# An antibody Fv against an HxlR-type helix-turn-helix protein

A protein surface that mixes acidic, basic and nonpolar side chains poses a problem of selection: a group that complements one residue may repel its neighbor, and every polar atom buried needs a partner to replace the water it loses. An antibody Fv faced such a surface on an HTH hxlR-type domain-containing protein. All structures here were modeled, and all binding outcomes were predicted from those models, not measured.

Target: MGIKKFLQSYYVETLLFLHRVEKTRHRDIAIRIASRGTLTNVLNSLLQEGLIAREIEVNAKPIRSYYSITDRGRTVAEKLNEIKYIMIEQSSRFQSQEQVGD

Starting Fv: VH: EVQLQESGPSLVKPSQTLSLTCSVTGVSIEYELVNWIRKFPGNKFEYMGYILFSDDASYNPSLKSRISFTRDTSKNQFYLKLNSVTTEDTATYYCAIKKNKIWGAGTTVTVSS VL: DVVMTQSPVSLPVSLGDQASISCRSSQSLYKPYNGNQLHWFLQKPGQSPKLLIYKASNRASGVPDRFSGSGSGTDFTFKISRVEAEDLGVYFCFQSYSTPYTFGGGTKLEIK

Residues are numbered sequentially along each chain, not by an antibody convention. Binder residues are labeled heavy or light. Each mutant was made from the current lead, initially the starting Fv, and compared with it.

## 1. Light S61A

Light Ser61, in CDR-L2, had no persistent contact with the target. Its replacement by alanine was predicted to be neutral and was not kept. Alanine made no lasting contact either, so the hydroxyl probably contributed little.

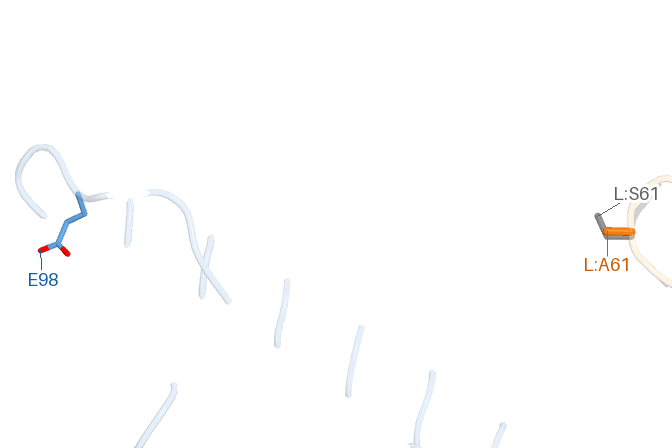
Light S61A with target Glu98, showing the old side chain in gray, the new one in orange and the target in blue. These views use one predicted model apiece and draw its polar contacts as dashes; the discussion ignores those that don't recur across predictions.

## 2. Light Y33I

Light Tyr33, in CDR-L1, lay against target Gly50, Thr70 and Arg72 and shared a backbone hydrogen bond with target Asp71. With isoleucine there, computed binding went down, and the lead stood. The new side chain only grazed that patch, and the backbone bond disappeared, as did a salt bridge from light Lys31 to target Glu55. A short, branched group apparently could not cover the surface as the flat ring had.

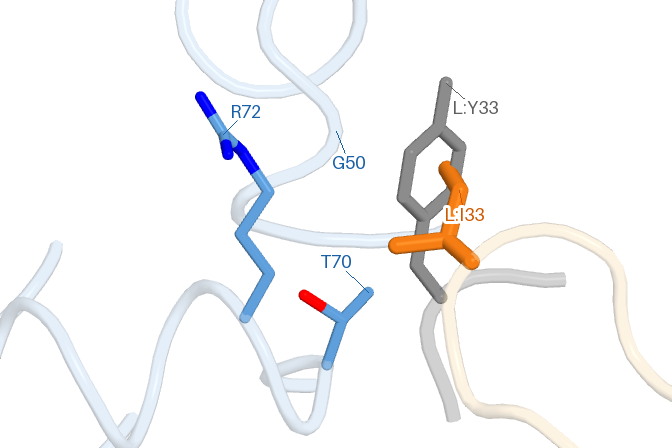
Light Y33I with target Gly50, Thr70 and Arg72.

## 3. Heavy D56Q

Heavy Asp56, in CDR-H2, formed a salt bridge with target Arg25 but also sat near the like charge of target Asp28. Glutamine was predicted to be strongly deleterious and was discarded. The mutant could not be placed reliably on the target. Plausibly, the attraction to arginine had been worth more than the repulsion cost.

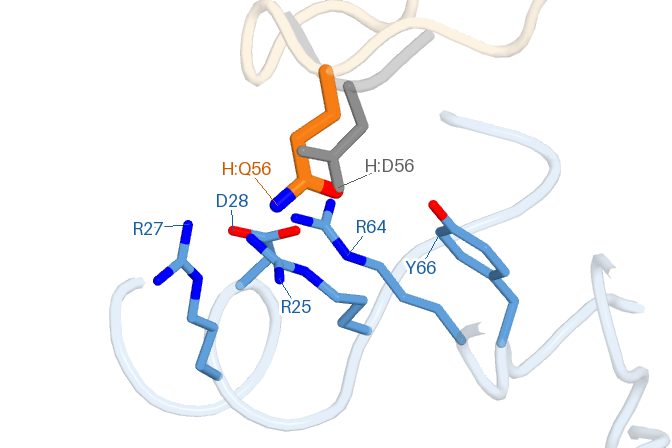
Heavy D56Q, laid onto the earlier design's pose, with target Arg25, Asp28, Arg64 and Tyr66.

## 4. Light K55T

Light Lys55, in CDR-L2, rested against target Asp71 and formed a salt bridge with it, close to the positive target Arg74. Threonine was expected to help, and this mutant became the current lead.

The threonine only brushed Asp71. Elsewhere, heavy Tyr31, Tyr50 and Phe53 gained contact with target Phe17, Lys23 and Arg32, respectively, while heavy Asp56 drew away from target Arg25 and Asp28. Relief of repulsion from Arg74, or this wider resettling, may have outweighed the lost salt bridges.

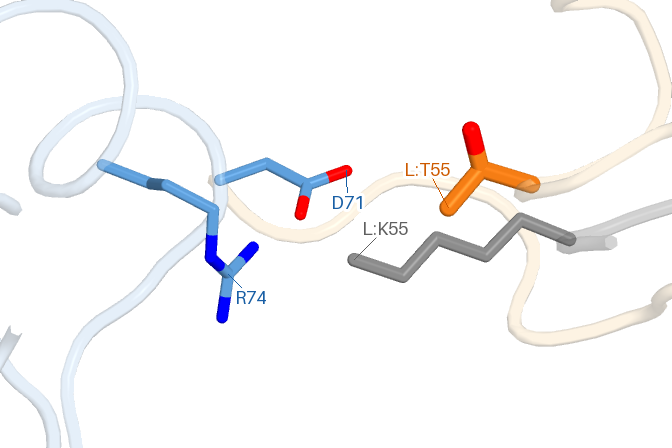
Light K55T with target Asp71 and Arg74.

## 5. Light Y33R

In the current lead, light Tyr33 covered target Gly50, Thr70 and Arg72, with backbone hydrogen bonds to target Asp71 and Arg72. Arginine was expected to hurt and was not adopted. It retained only the Gly50 contact, and heavy Tyr50 no longer rested against target Lys23. As with isoleucine, the backbone bonding vanished, suggesting that the ring helped seat the loop.

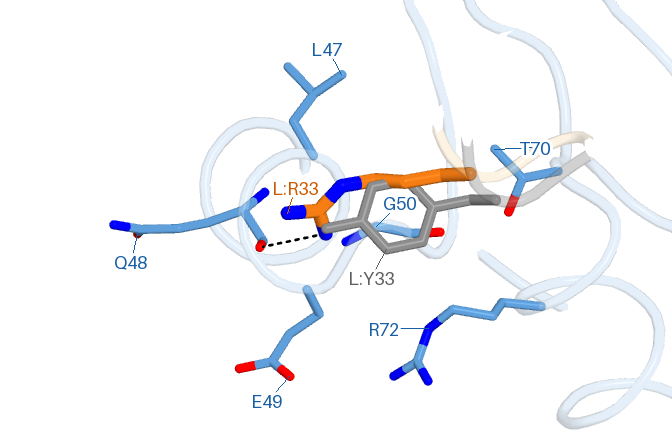
Light Y33R with target Glu49, Gly50, Thr70 and Arg72.

## 6. Light N34I

Light Asn34, in CDR-L1, touched target Thr70 and hydrogen-bonded to the backbone of target Asp71. Computed binding fell sharply with isoleucine, leaving the lead unchanged. No dependable binding arrangement emerged. A hydrocarbon side chain cannot make that hydrogen bond and may have left a polar backbone group without a partner.

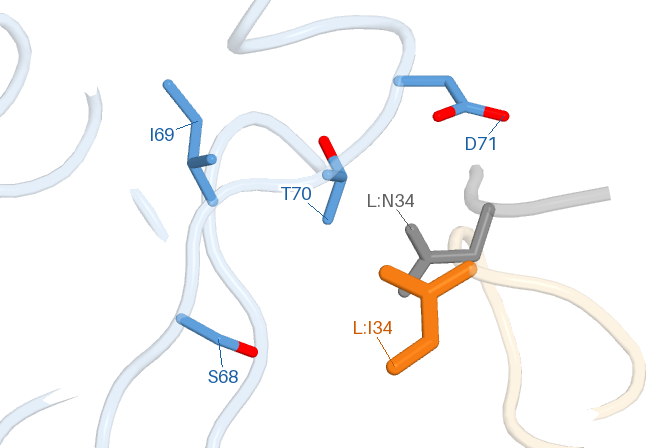
Light N34I with target Ile69, Thr70 and Asp71.

## 7. Light Y101R

Light Tyr101, in CDR-L3, made only glancing contact with target Lys23. Arginine was predicted to be deleterious and was dropped. It found no stable partner on the target. Heavy Tyr50 lost its close fit against target Lys23 and its hydrogen bond to target Glu57, and heavy Tyr59 lost its backbone bond to target Asn59. The light-chain ring may therefore have acted indirectly, by supporting CDR-H2.

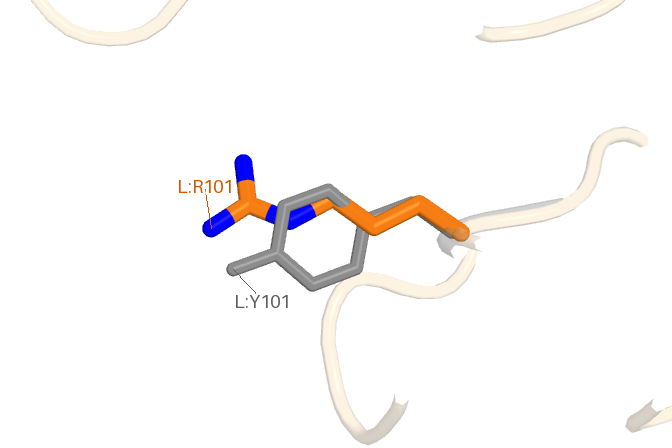
Light Y101R, with the old binder laid onto the new pose and no target residue near enough to draw.

## 8. Heavy Y31F

Heavy Tyr31, in CDR-H1, leaned against target Phe17, Arg20 and Val21. Phenylalanine left computed binding about the same, so tyrosine stayed. The same contacts persisted, implying that the hydroxyl was dispensable.

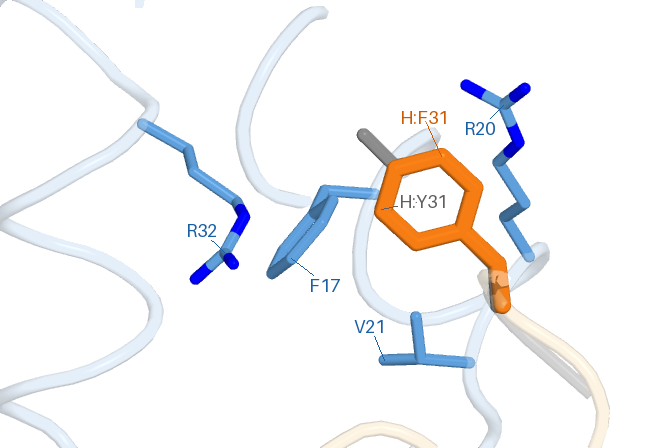
Heavy Y31F with target Phe17, Arg20 and Val21.

## 9. Heavy S58D

Heavy Ser58, in CDR-H2, nestled against target Glu57 and hydrogen-bonded to it. Aspartate lowered computed binding and was not retained. It made no consistent target contact. Heavy Tyr50 lost contacts with target Lys23 and Glu57, and heavy Asp56 switched its salt bridge from target Arg64 to Arg25. The likely cause was the exchange of a hydrogen-bond donor for a carboxylate that repelled Glu57.

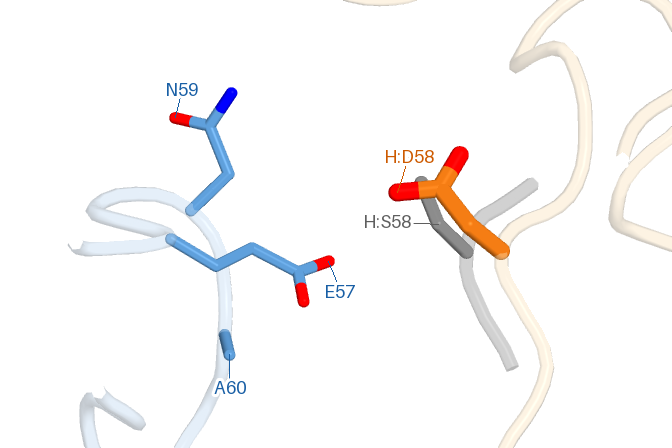
Heavy S58D with target Glu57, Asn59 and Ala60.

## 10. Heavy S54D

Heavy Ser54, in CDR-H2, just reached target Thr24 and Asp28. Aspartate was expected to hurt severely, and the lead was kept. The modeled complex had no trustworthy geometry. A negative charge placed beside Asp28 was the probable difficulty.

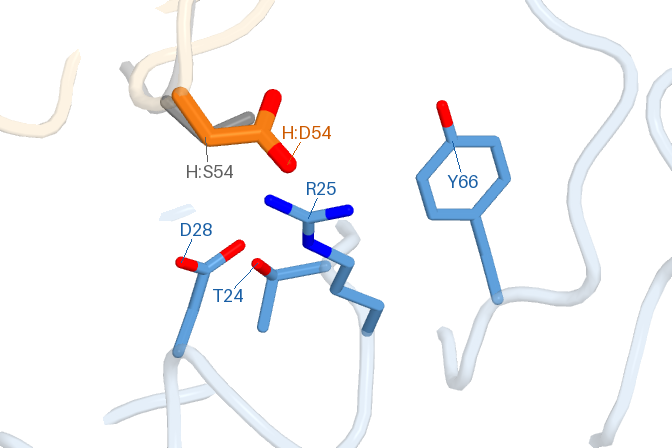
Heavy S54D, laid onto the earlier design's pose, with target Thr24, Arg25 and Asp28.

## 11. Heavy K99R

Heavy Lys99, in CDR-H3, lay alongside target Arg74 despite their like charges. Arginine was predicted to be beneficial and joined light K55T in the current lead. It stayed against Arg74 and added a salt bridge to target Asp71. The longer side chain presumably reached the acid more easily, and its flat, delocalized charge may have tolerated a neighboring arginine better.

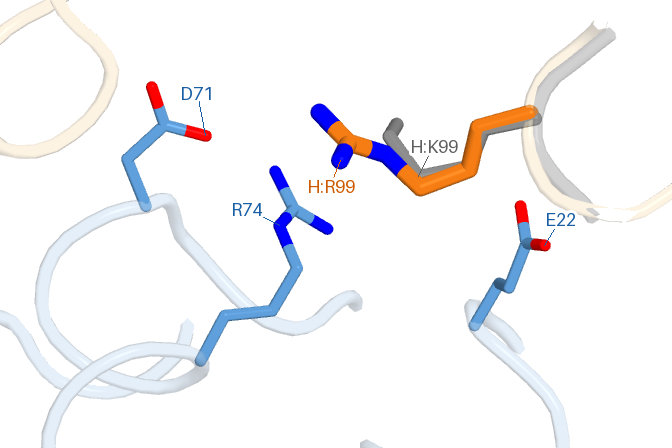
Heavy K99R with target Glu22, Asp71 and Arg74.

## 12. Heavy Y59F

Heavy Tyr59, in CDR-H2, shared a backbone hydrogen bond with target Asn59 and touched target Lys61. Phenylalanine was predicted to be neutral and was not carried forward. The Lys61 contact lapsed but the backbone bond survived, suggesting that the main chain mattered more here than the hydroxyl.

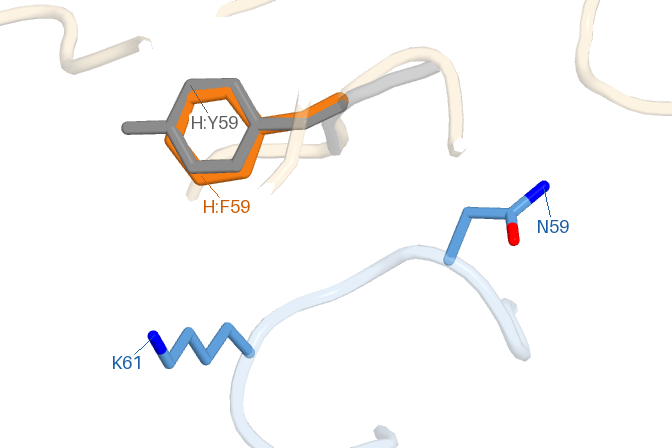
Heavy Y59F with target Asn59 and Lys61.

## 13. Heavy Y31P

Heavy Tyr31 still lay across target Phe17, Arg20 and Val21. Proline was expected to make little difference, and the lead stood. Only the Arg20 contact remained, and heavy Tyr50 eased away from target Lys23. The contacts did not explain this tolerance, although it suggested that an aromatic ring was not essential here.

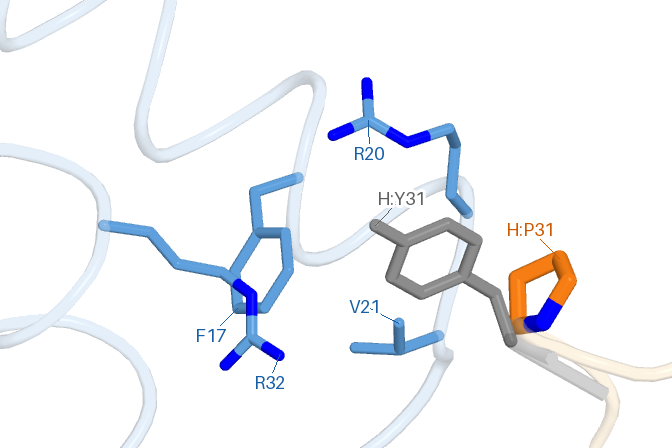
Heavy Y31P with target Phe17, Arg20 and Val21.

## 14. Heavy Y31R

Arginine next replaced heavy Tyr31 on the same patch of target Phe17, Arg20 and Val21. Computed binding dropped steeply, and the replacement was rejected. Arginine touched Arg20 and Val21 but brought its positive charge close to that of Arg20. Heavy Asp56 also approached target Asp28, and heavy Tyr59 lost its backbone bond to target Asn59. Since both uncharged replacements had been tolerated, repulsion was the likeliest explanation.

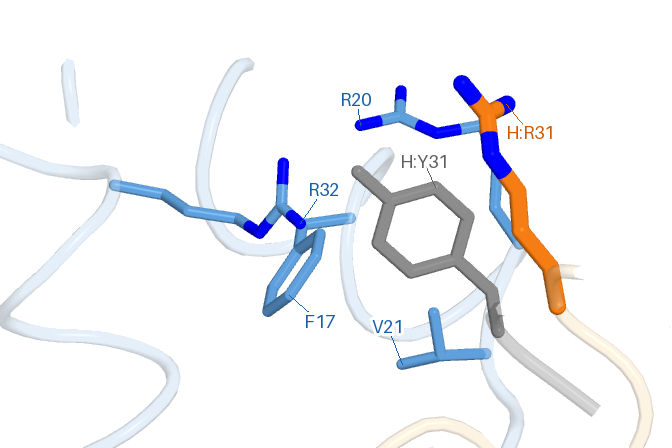
Heavy Y31R with target Phe17, Arg20 and Val21.

## 15. Heavy S54N

Heavy Ser54 remained in marginal contact with target Thr24 and Asp28. With asparagine, computed binding went up, and the mutant became the current lead. The amide hydrogen-bonded to both residues and fitted against Asp28, while heavy Tyr50 settled against target Glu57. Asparagine has nearly the shape of aspartate but is uncharged and can donate hydrogen bonds, which probably explained their opposite outcomes.

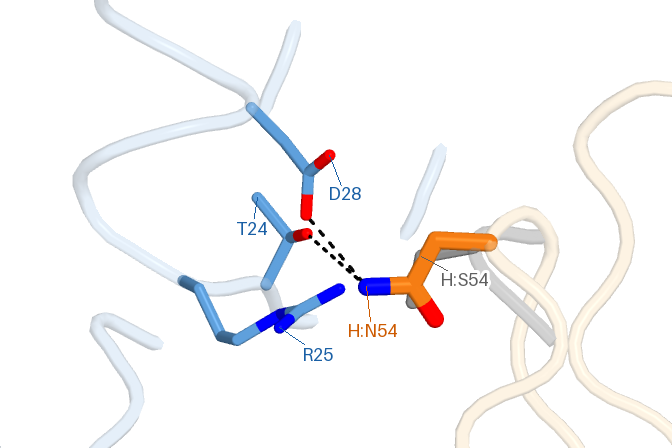
Heavy S54N with target Thr24, Arg25 and Asp28.

## 16. Heavy D56P

Heavy Asp56 now formed salt bridges with target Arg25 and Arg64, lay against Arg64 and target Tyr66, and hydrogen-bonded to Tyr66. Proline was predicted to be highly deleterious and was not kept. The mutant's position on the target was uncertain. Proline removed the charge and hydrogen-bonding side chain, and may also have distorted the loop.

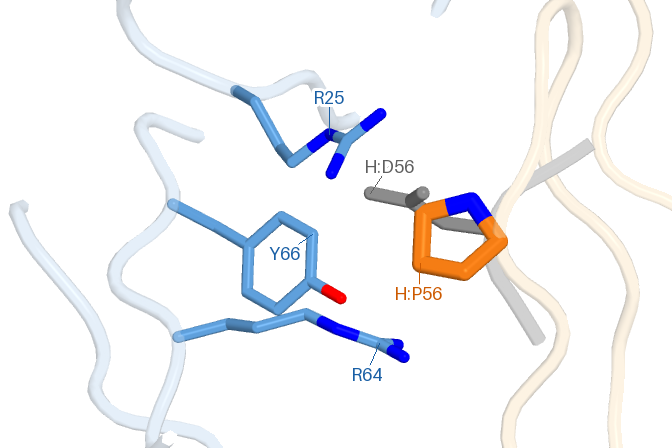
Heavy D56P with target Arg25, Arg64 and Tyr66.

## 17. Heavy D56Y

Tyrosine then replaced heavy Asp56 amid its partners, target Arg25, Arg64 and Tyr66. It was expected to hurt greatly, so aspartate remained. Tyrosine touched and hydrogen-bonded to both arginines, but the salt bridges and Tyr66 contacts were gone, as was the hydrogen bond from heavy Tyr50 to target Lys23. Together with glutamine and proline, this suggested that neutral groups could not substitute for the carboxylate.

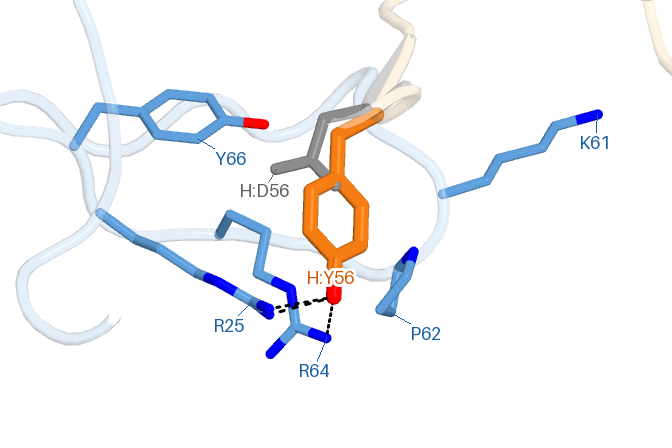
Heavy D56Y with target Arg25, Arg64 and Tyr66.

## The resulting Fv

The best design carried light K55T with heavy S54N/K99R. It was predicted to bind far better than the starting Fv, and its interface was modeled with confidence.

Final Fv: VH: EVQLQESGPSLVKPSQTLSLTCSVTGVSIEYELVNWIRKFPGNKFEYMGYILFNDDASYNPSLKSRISFTRDTSKNQFYLKLNSVTTEDTATYYCAIKRNKIWGAGTTVTVSS VL: DVVMTQSPVSLPVSLGDQASISCRSSQSLYKPYNGNQLHWFLQKPGQSPKLLIYTASNRASGVPDRFSGSGSGTDFTFKISRVEAEDLGVYFCFQSYSTPYTFGGGTKLEIK

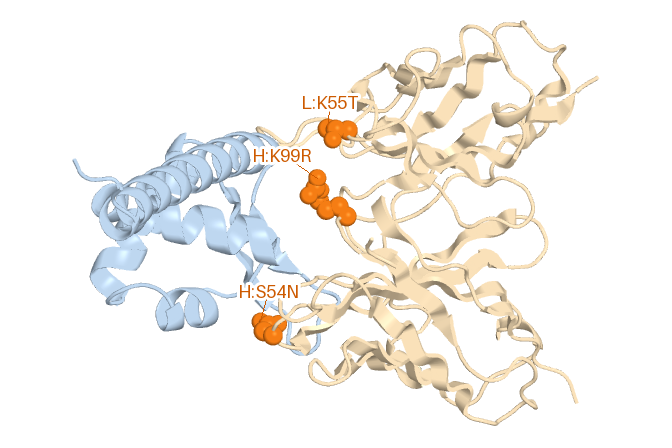
The final complex, with the target in pale blue, the binder in pale orange and the side chains that differ from the start as orange spheres.

## What the target wants from a binder

The predictions favored a CDR-H2 closely matched to local charge: aspartate at heavy 56 for target Arg25 and Arg64, a neutral amide at heavy 54 for target Thr24 and Asp28, and a small hydroxyl at heavy 58 for target Glu57. Heavy Tyr50, Leu52 and Phe53 and light Thr99 also carried the modeled interface but were never varied.

In the light chain, they favored the Tyr33 ring and Asn34 amide against the target's Thr70–Arg72 stretch, with Tyr101 as likely indirect support. Near target Asp71 and Arg74, threonine was preferred to lysine at light 55, and arginine to lysine at heavy 99. In the final model, that arginine lay against target Glu22 and Arg74 without the Asp71 salt bridge, so the source of its advantage remained uncertain.

Heavy 31 accepted the uncharged residues tried, and heavy 59 and light 61 tolerated losing their hydroxyls. The predictions argued against acids at heavy 54 or 58, arginine at heavy 31 or light 101, removing the charge at heavy 56, and giving up the ring at light 33 or the hydrogen bond at light 34.